# Reading a nanobody interface, mutation by mutation

The starting design is a nanobody modelled against a 7TM-DISM receptor extracellular domain-containing protein from Bacteroidota. Nothing here is measured: the structures and outcomes are all computed predictions.

Target sequence: MAKLLLYTLILFSATVQAQSYDKWEIYQNRKEVSSFNNKKETSDERRVLLLNRFLEGPGFFVIEFQPAAEQAEWIRTIAFYDSTDKPIREYNNTLFLQIHNSEIAGIMEGRQKVRVYSWAVPKDPALAATVRVRRLLLCTLYTR

Starting nanobody: EVQLVESGGGLVQAGGSLRLSCVASGIDISKYLMAWYRQPPGNERDWVATIFKRHTLYADSVKGRFTVSRDNAKNTLYLQMNSLEPEDTATYYCWDSFDNIWGQGTLVTVSS

Structure prediction before any mutation:
């Protein structure tokens, strides 16, 4: 117990100096199409227009989570939901999601909009059973 | 103009190692997503590895054997390939996300 705690504190002190708030960055290929953090309050939906010419070529849709604090004890999910709030695709245990443009095109096929959420749960099952999970809306994807 | 030049390919026995290099000009590779792809003979290009900021990602077929890295001072992307298998035989390309540009490729042949 004490030796493990001391070892953990040493590791954290070697890696500390992250930003003071969580930050999200979203890219389509080279272009940052959205960036936000939990420092300031916002009620506005973050709309991302996906261009068909990018969806038909090489490259990736990218979501990067930059946590304010160490996330080693958490499992983060990023998920895509349709307009009726049903899941289309989930990506578990990731702080950096890279999706080929053809896969994003498949997620959008037949849909005008898709909502992108993220949430996290503790890795420890006992703690996970006591946590209320809330989805954070990262953005809404549109075509056309 | 952005240029990407791959090198380091060659013939190697199964179980061996190679290190590929991609020297970039006209782009600061530390700022953009860079990737390695490979094209096996008669097949499509397949994604191999990505590096972006502090993140590295690998295709399942190469996890634990390949390592992507970069030297920002030399503006050079690397792919360290260990425990090579005949199925790794391909032309390897680097790719930049800024201009959607490919290099000319470097051939890796792994003999059984």
């Amino acid at each position: 117990m004490a030796k493990l705690l001391l070892y953990t504190l040493i590791l954290f002190s070697a890696t500390v100096q992250a930003q003071s708030y969580d930050k999200w960055e979203i890219y389509q290929n080279r272009k940052e199409v959205s960036s936000f953090n939990n420092k300031k309050e916002t009620s506005d939906e973050r709309r991302v227009l996906l261009l068909n010419r990018f969806l038909e070529g090489p490259g990736f849709f990218v979501i990067e989570f930059q946590p304010a604090a160490e996330q080693a004890e958490w499992i983060r999910t990023i998920a895509f939901y349709d307009s009726t709030d049903k899941p289309i695709r989930e990506y578990n245990n990731t702080l950096f999601l890279q999706i080929h443009n053809s896969e994003i095109a498949g997620i959008m096929e037949g849909r005008q909009k898709v909502r992108v959420y993220s949430w996290a749960v503790p890795k420890d099952p006992a703690l996970a059973a006591t946590v209320r999970v809330r989805r954070l809306l990262l953005c809404t994807l549109y075509t056309r | 103009e952005v240029q990407l030049v791959e090198s380091g390919g060659g013939l190697v026995q199964a179980g061996g190692s190679l290190r590929l290099s991609c020297v970039a000009s006209g782009i600061d590779i530390s700022k953009y997503l860079m990737a390695w792809y490979r094209q096996p003979p008669g097949n499509e290009r397949d994604w191999v590895a990505t590096i972006f900021k502090r993140h590295t990602l690998y295709a399942d077929s190469v996890k634990g054997r390949f390592t992507v890295s970069r030297d920002n001072a030399k503006n050079t992307l690397y792919l360290q390939m260990n425990s090579l298998e005949p199925e790794d035989t391909a032309t390897y390309y680097c790719w930049d996300s800024f201009d959607n540009i490919w290099g000319q490729g470097t051939l890796v042949t792994v003999s059984s």

Numbering is sequential along each chain, with no antibody scheme. The nanobody's L33, W47 and W95 rest against target F60, while W95, N100 and W102 touch target P58. Its CDR2 loop lies across the target's strands, with F52 against Y27 and F96, and K53 pairing with E25 and E64. In CDR3, F98 meets target R30.

Every mutation is in the nanobody, and each variant is compared with the parent sequence, the best design so far.

## F to Y at position 52

Might this CDR2 mutation weaken predicted binding? Yes, greatly. F52 lies against target Y27 and F96, but with tyrosine no reliable pose emerges. The added hydroxyl may suit this aromatic patch poorly. F52 stays.

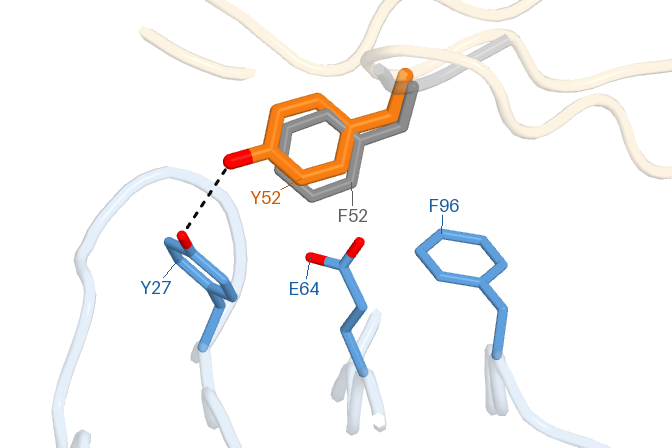
F to Y at position 52 with target Y27, E64 and F96, showing the old side chain in gray, the new in orange and the target's residues in blue. Dashes in these pictures mark polar contacts in a single prediction; only those that persist from model to model count as bonds in the text.

## T to P at position 50

Which word fits this CDR2 variant's predicted binding, stronger or weaker? Stronger. Threonine hydrogen-bonds to target Q98, whereas proline leans on target F60, a plausible partner for its nonpolar ring. Framework Y37 and W47 also reach target H100, though K53 and H55 give up some contact with target E64. This becomes the parent sequence.

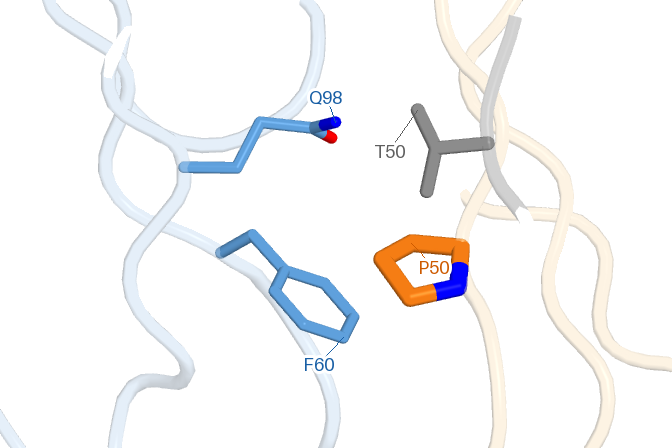
T to P at position 50 with target F60 and Q98.

## L to N at position 57

With asparagine here in CDR2, would you expect a stronger or weaker binder? Stronger, by prediction. Leucine only rests against target Q98, while asparagine's amide hydrogen-bonds to its backbone. Nanobody A35 and W95 also settle onto target F60, suggesting better seating overall. N57 joins P50 in the parent sequence.

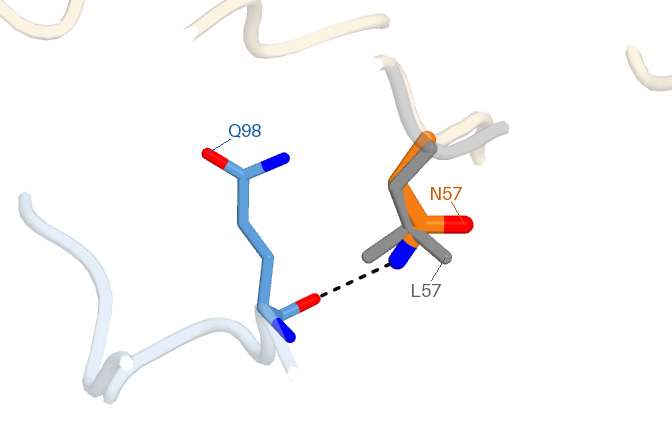
L to N at position 57 with target Q98.

## F to K at position 52

Could lysine here make a weaker binder in the model? Yes, much weaker. Phenylalanine touches target Y27, V62 and F96; lysine keeps the aromatic neighbours but loses V62. H55 gains a backbone hydrogen bond to target Q98, but K53 loses its salt bridge to target E25. The new charge has no acidic partner, which may be costly. F52 stays.

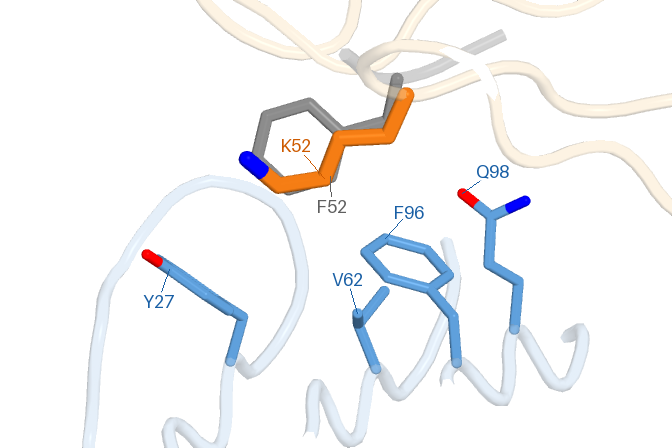
F to K at position 52 with target Y27, V62, F96 and Q98.

## L to Y at position 33, P to I at position 50, N to R at position 57

Stronger or weaker: what is predicted for this trio? Far weaker. In the parent sequence, L33 of CDR1 and P50 touch target F60, and N57 bonds to target Q98. The variant finds no dependable pose. Larger side chains may crowd the interface, but no single mutation can be blamed, and none is kept.

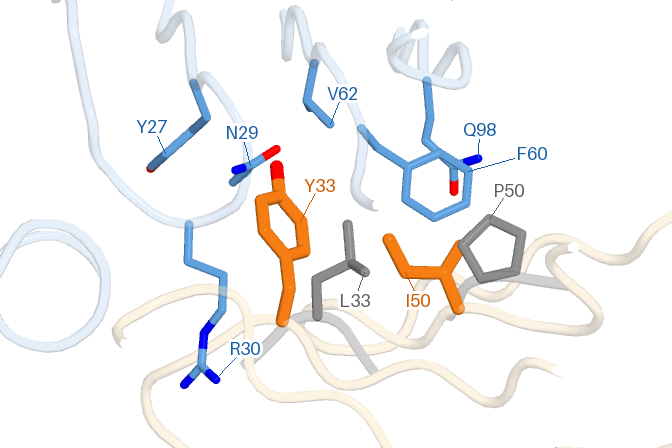
L to Y at position 33 and P to I at position 50 with target Y27, N29, R30, F60, V62 and Q98.

## H to N at position 55

If this CDR2 histidine becomes asparagine, would you call the modelled binder stronger or weaker? Neither; it is comparable. Both residues lie against target F96. N55 adds a backbone hydrogen bond to target Q98, and Y37 presses against target H100, without a clear benefit. H55 stays.

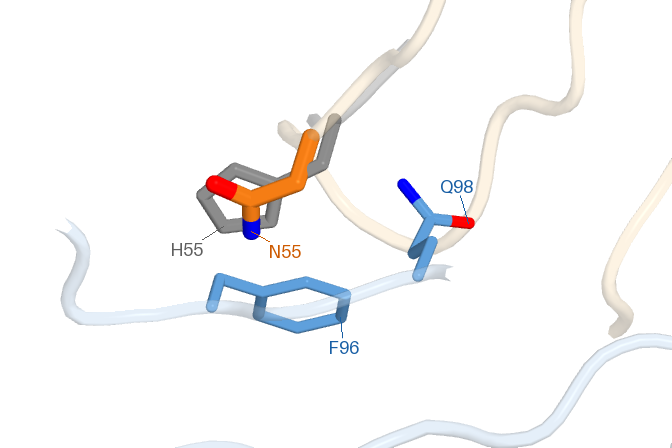
H to N at position 55 with target F96 and Q98.

## N to K at position 57

Does lysine here weaken the predicted interaction? Yes. Like asparagine, it hydrogen-bonds to the backbone of target Q98, but A35 and W95 come away from target F60. The shorter amide may make that bond while letting the rest of the nanobody sit closer. N57 stays.

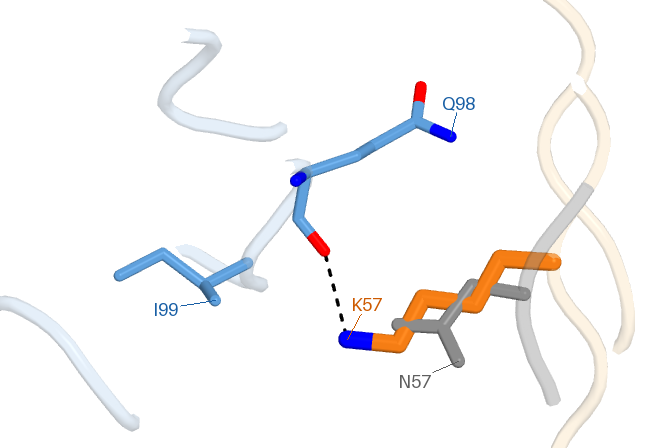
N to K at position 57 with target Q98 and I99.

## I to H at position 51, F to W at position 52, W to A at position 95

Would you pick stronger or weaker for this combination's computed binding? Weaker, by a wide margin, and no convincing pose appears. I51 only grazes target Q98, but F52 covers target Y27, V62 and F96, and W95 in CDR3 spans target P58, G59 and F60. Removing that broad ring could hurt, though the mutations cannot be separated. All are discarded.

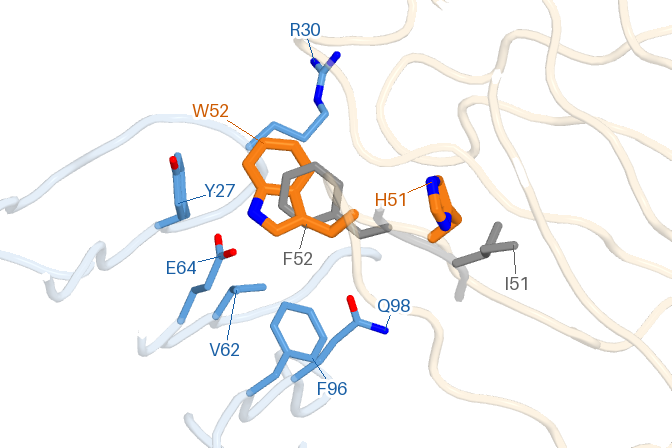
F to W at position 52 and I to H at position 51 with target Y27, R30, V62, E64, F96 and Q98.

## I to T at position 51

With threonine at this CDR2 position, is the binder expected to be stronger or weaker? Neither; about equal. Both side chains hardly reach target Q98, which may explain the tolerance. P50 gains a backbone hydrogen bond to Q98, and N57 shifts its bond from that residue's backbone to its side chain. I51 stays.

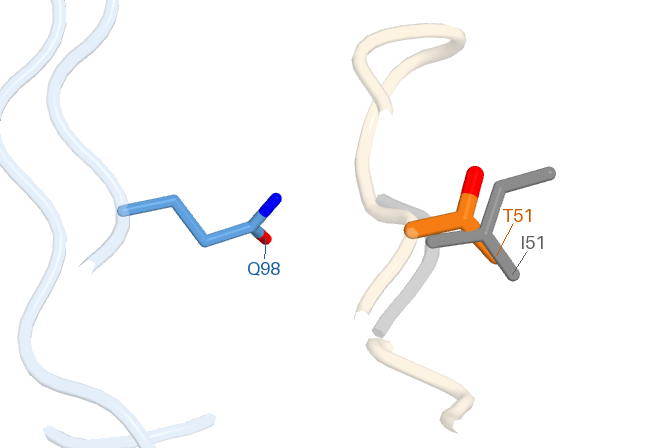
I to T at position 51 with target Q98.

## F to Y at position 52, alongside P50 and N57

Might tyrosine weaken predicted binding in this newer setting? Yes, it does. Of phenylalanine's partners, target Y27, V62 and F96, it retains only F96. The hydroxyl perhaps pushes the ring off the patch. F52 stays.

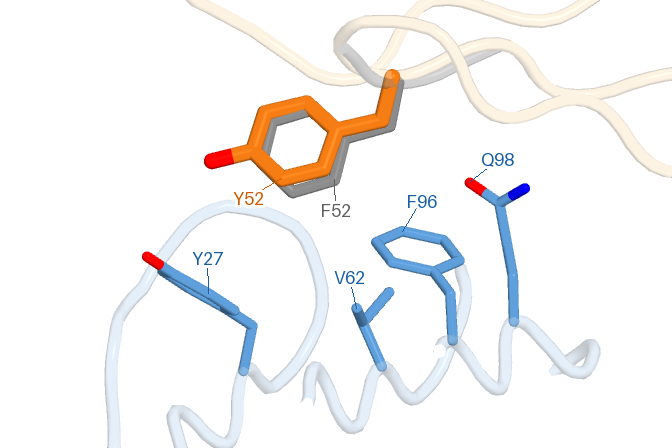
F to Y at position 52 with target Y27, V62, F96 and Q98.

## K to Y at position 53

Which describes this CDR2 variant's modelled binding, stronger or weaker? Much weaker. K53 forms salt bridges with target E25 and E64, whereas tyrosine makes no lasting contact. These neighbouring acids appear to need a positive charge. K53 stays.

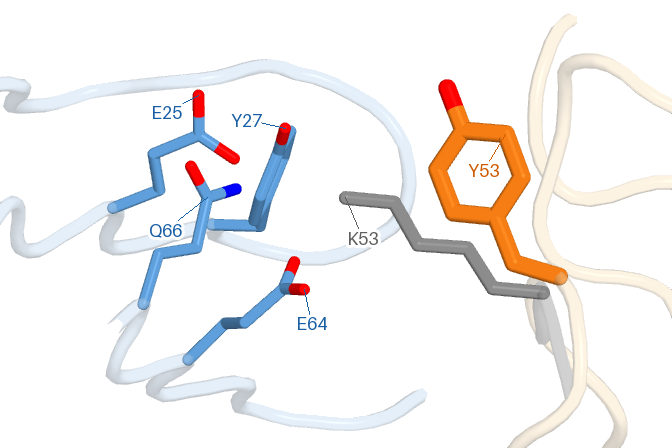
K to Y at position 53 with target E25, Y27, E64 and Q66.

## S to T at position 97

If this CDR3 serine becomes threonine, do you expect a stronger or weaker binder? The prediction is weaker. Serine just brushes target R30; threonine presses on it, while A35 and W95 lose target F60. The extra methyl may unsettle the nearby packing. S97 stays.

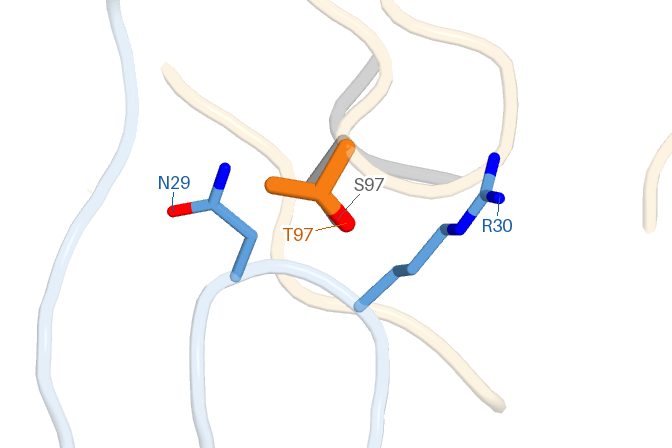
S to T at position 97 with target N29 and R30.

## P to T at position 50

Would restoring threonine weaken computed binding? Yes, sharply. Both residues touch target F60 and Q98, and threonine adds a hydrogen bond to Q98. R54 and H55 even gain polar links to target E64. However, A35 loses target F60, and N57 trades the backbone of Q98 for its side chain. The contacts do not explain so large a drop; proline's rigidity may matter. P50 stays.

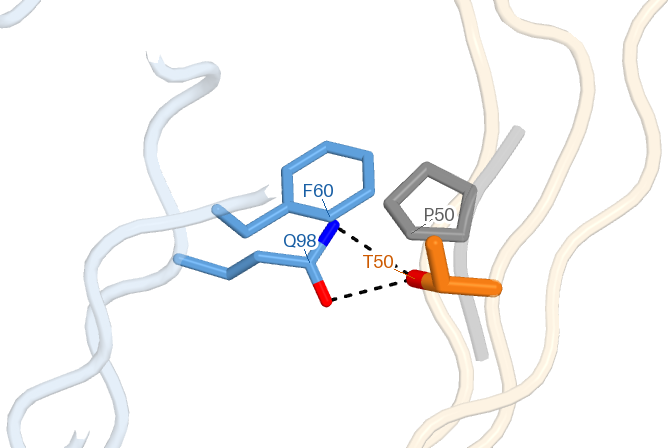
P to T at position 50 with target F60 and Q98.

## T to L at position 56

Is stronger or weaker the word for this CDR2 variant's predicted binding? Weaker. Either residue only skims target Q98, so the effect is probably indirect. R54 gains a salt bridge to target E64, but W95 slips off target F60. T56 stays.

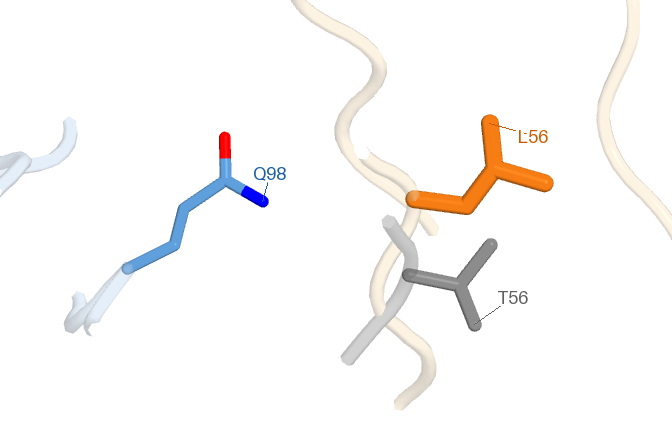
T to L at position 56 with target Q98.

## P to E at position 50

With glutamate here, would you call the modelled binder stronger or weaker? Far weaker. Proline nestles against target F60 and Q98, while the glutamate variant has no trustworthy pose. A flexible, charged side chain probably fits badly beside the F60 ring. P50 stays.

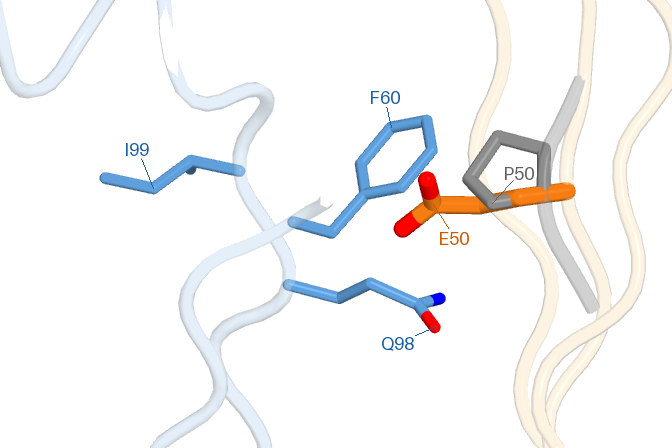
P to E at position 50, laid onto the earlier design's pose, with target F60, Q98 and I99.

## F to K at position 52, H to N at position 55, S to D at position 97

Might these mutations together make a weaker binder? Not weaker; the prediction is stronger, in fact. Position 52 leaves target Y27, V62 and F96 for a salt bridge with target E64. N55 keeps histidine's contact with F96 and adds a backbone hydrogen bond to target Q98. Where serine scarcely meets target R30, D97 rests on it and hydrogen-bonds to its backbone. Y37 also packs against target H100.

Alone, K52 fares far worse, N55 changes little and D97 is untested, so the credit belongs to the combination. Lysine may work here because it finds an acidic partner while K53 keeps both of its own. All three are carried forward.

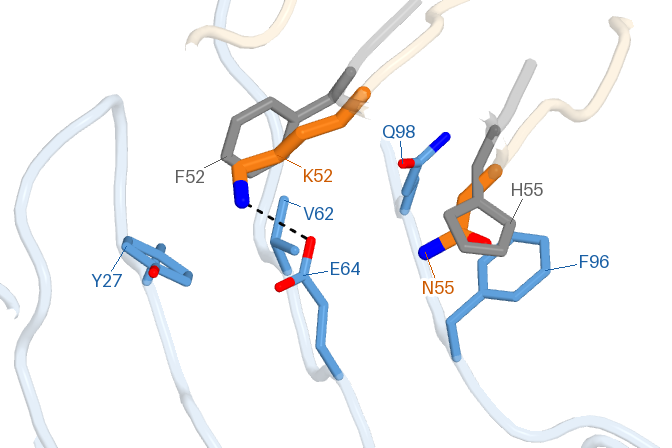
F to K at position 52 and H to N at position 55 with target Y27, V62, E64, F96 and Q98.

## What this target wants

The best design carries P50, K52, N55, N57 and D97. It has a confidently modelled interface and is predicted to bind far better than the start.

Final nanobody: EVQLVESGGGLVQAGGSLRLSCVASGIDISKYLMAWYRQPPGNERDWVAPIKKRNTNYADSVKGRFTVSRDNAKNTLYLQMNSLEPEDTATYYCWDDFDNIWGQGTLVTVSS

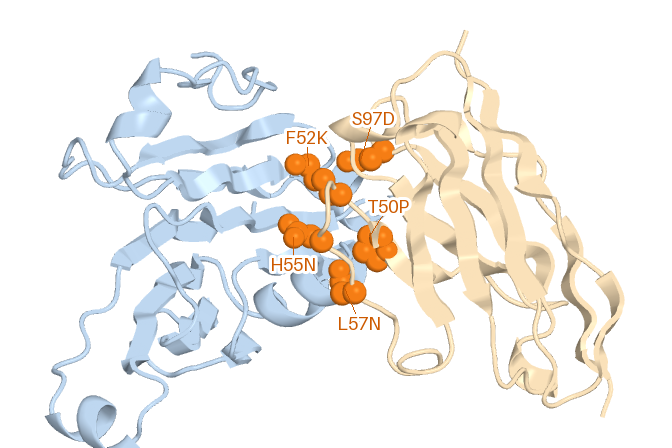
The whole final complex, with the target in pale blue, the nanobody in pale orange and side chains that differ from the start as orange spheres.

The predictions favor nonpolar cover for target P58, G59 and F60, supplied by nanobody L33, A35, P50, W95 and W102, with Y37 and W47 bridging F60 and H100. Target E25 and E64 call for a positive charge at nanobody position 53. Along target F96 and Q98, compact amides suit nanobody positions 55 and 57, with clearer evidence for N57. Beside target R30, nanobody F98 makes a backbone hydrogen bond, and D97 is supported only in combination.

Position 52 depends on context: the predictions favor phenylalanine on the aromatic patch, or lysine paired with target E64 in the company of N55 and D97. They argue against tyrosine at 52 or 53, threonine or glutamate at 50, leucine at 56, lysine at 57 and threonine at 97. Above all, they caution against counting a new contact as a gain when it loosens the packing around target F60.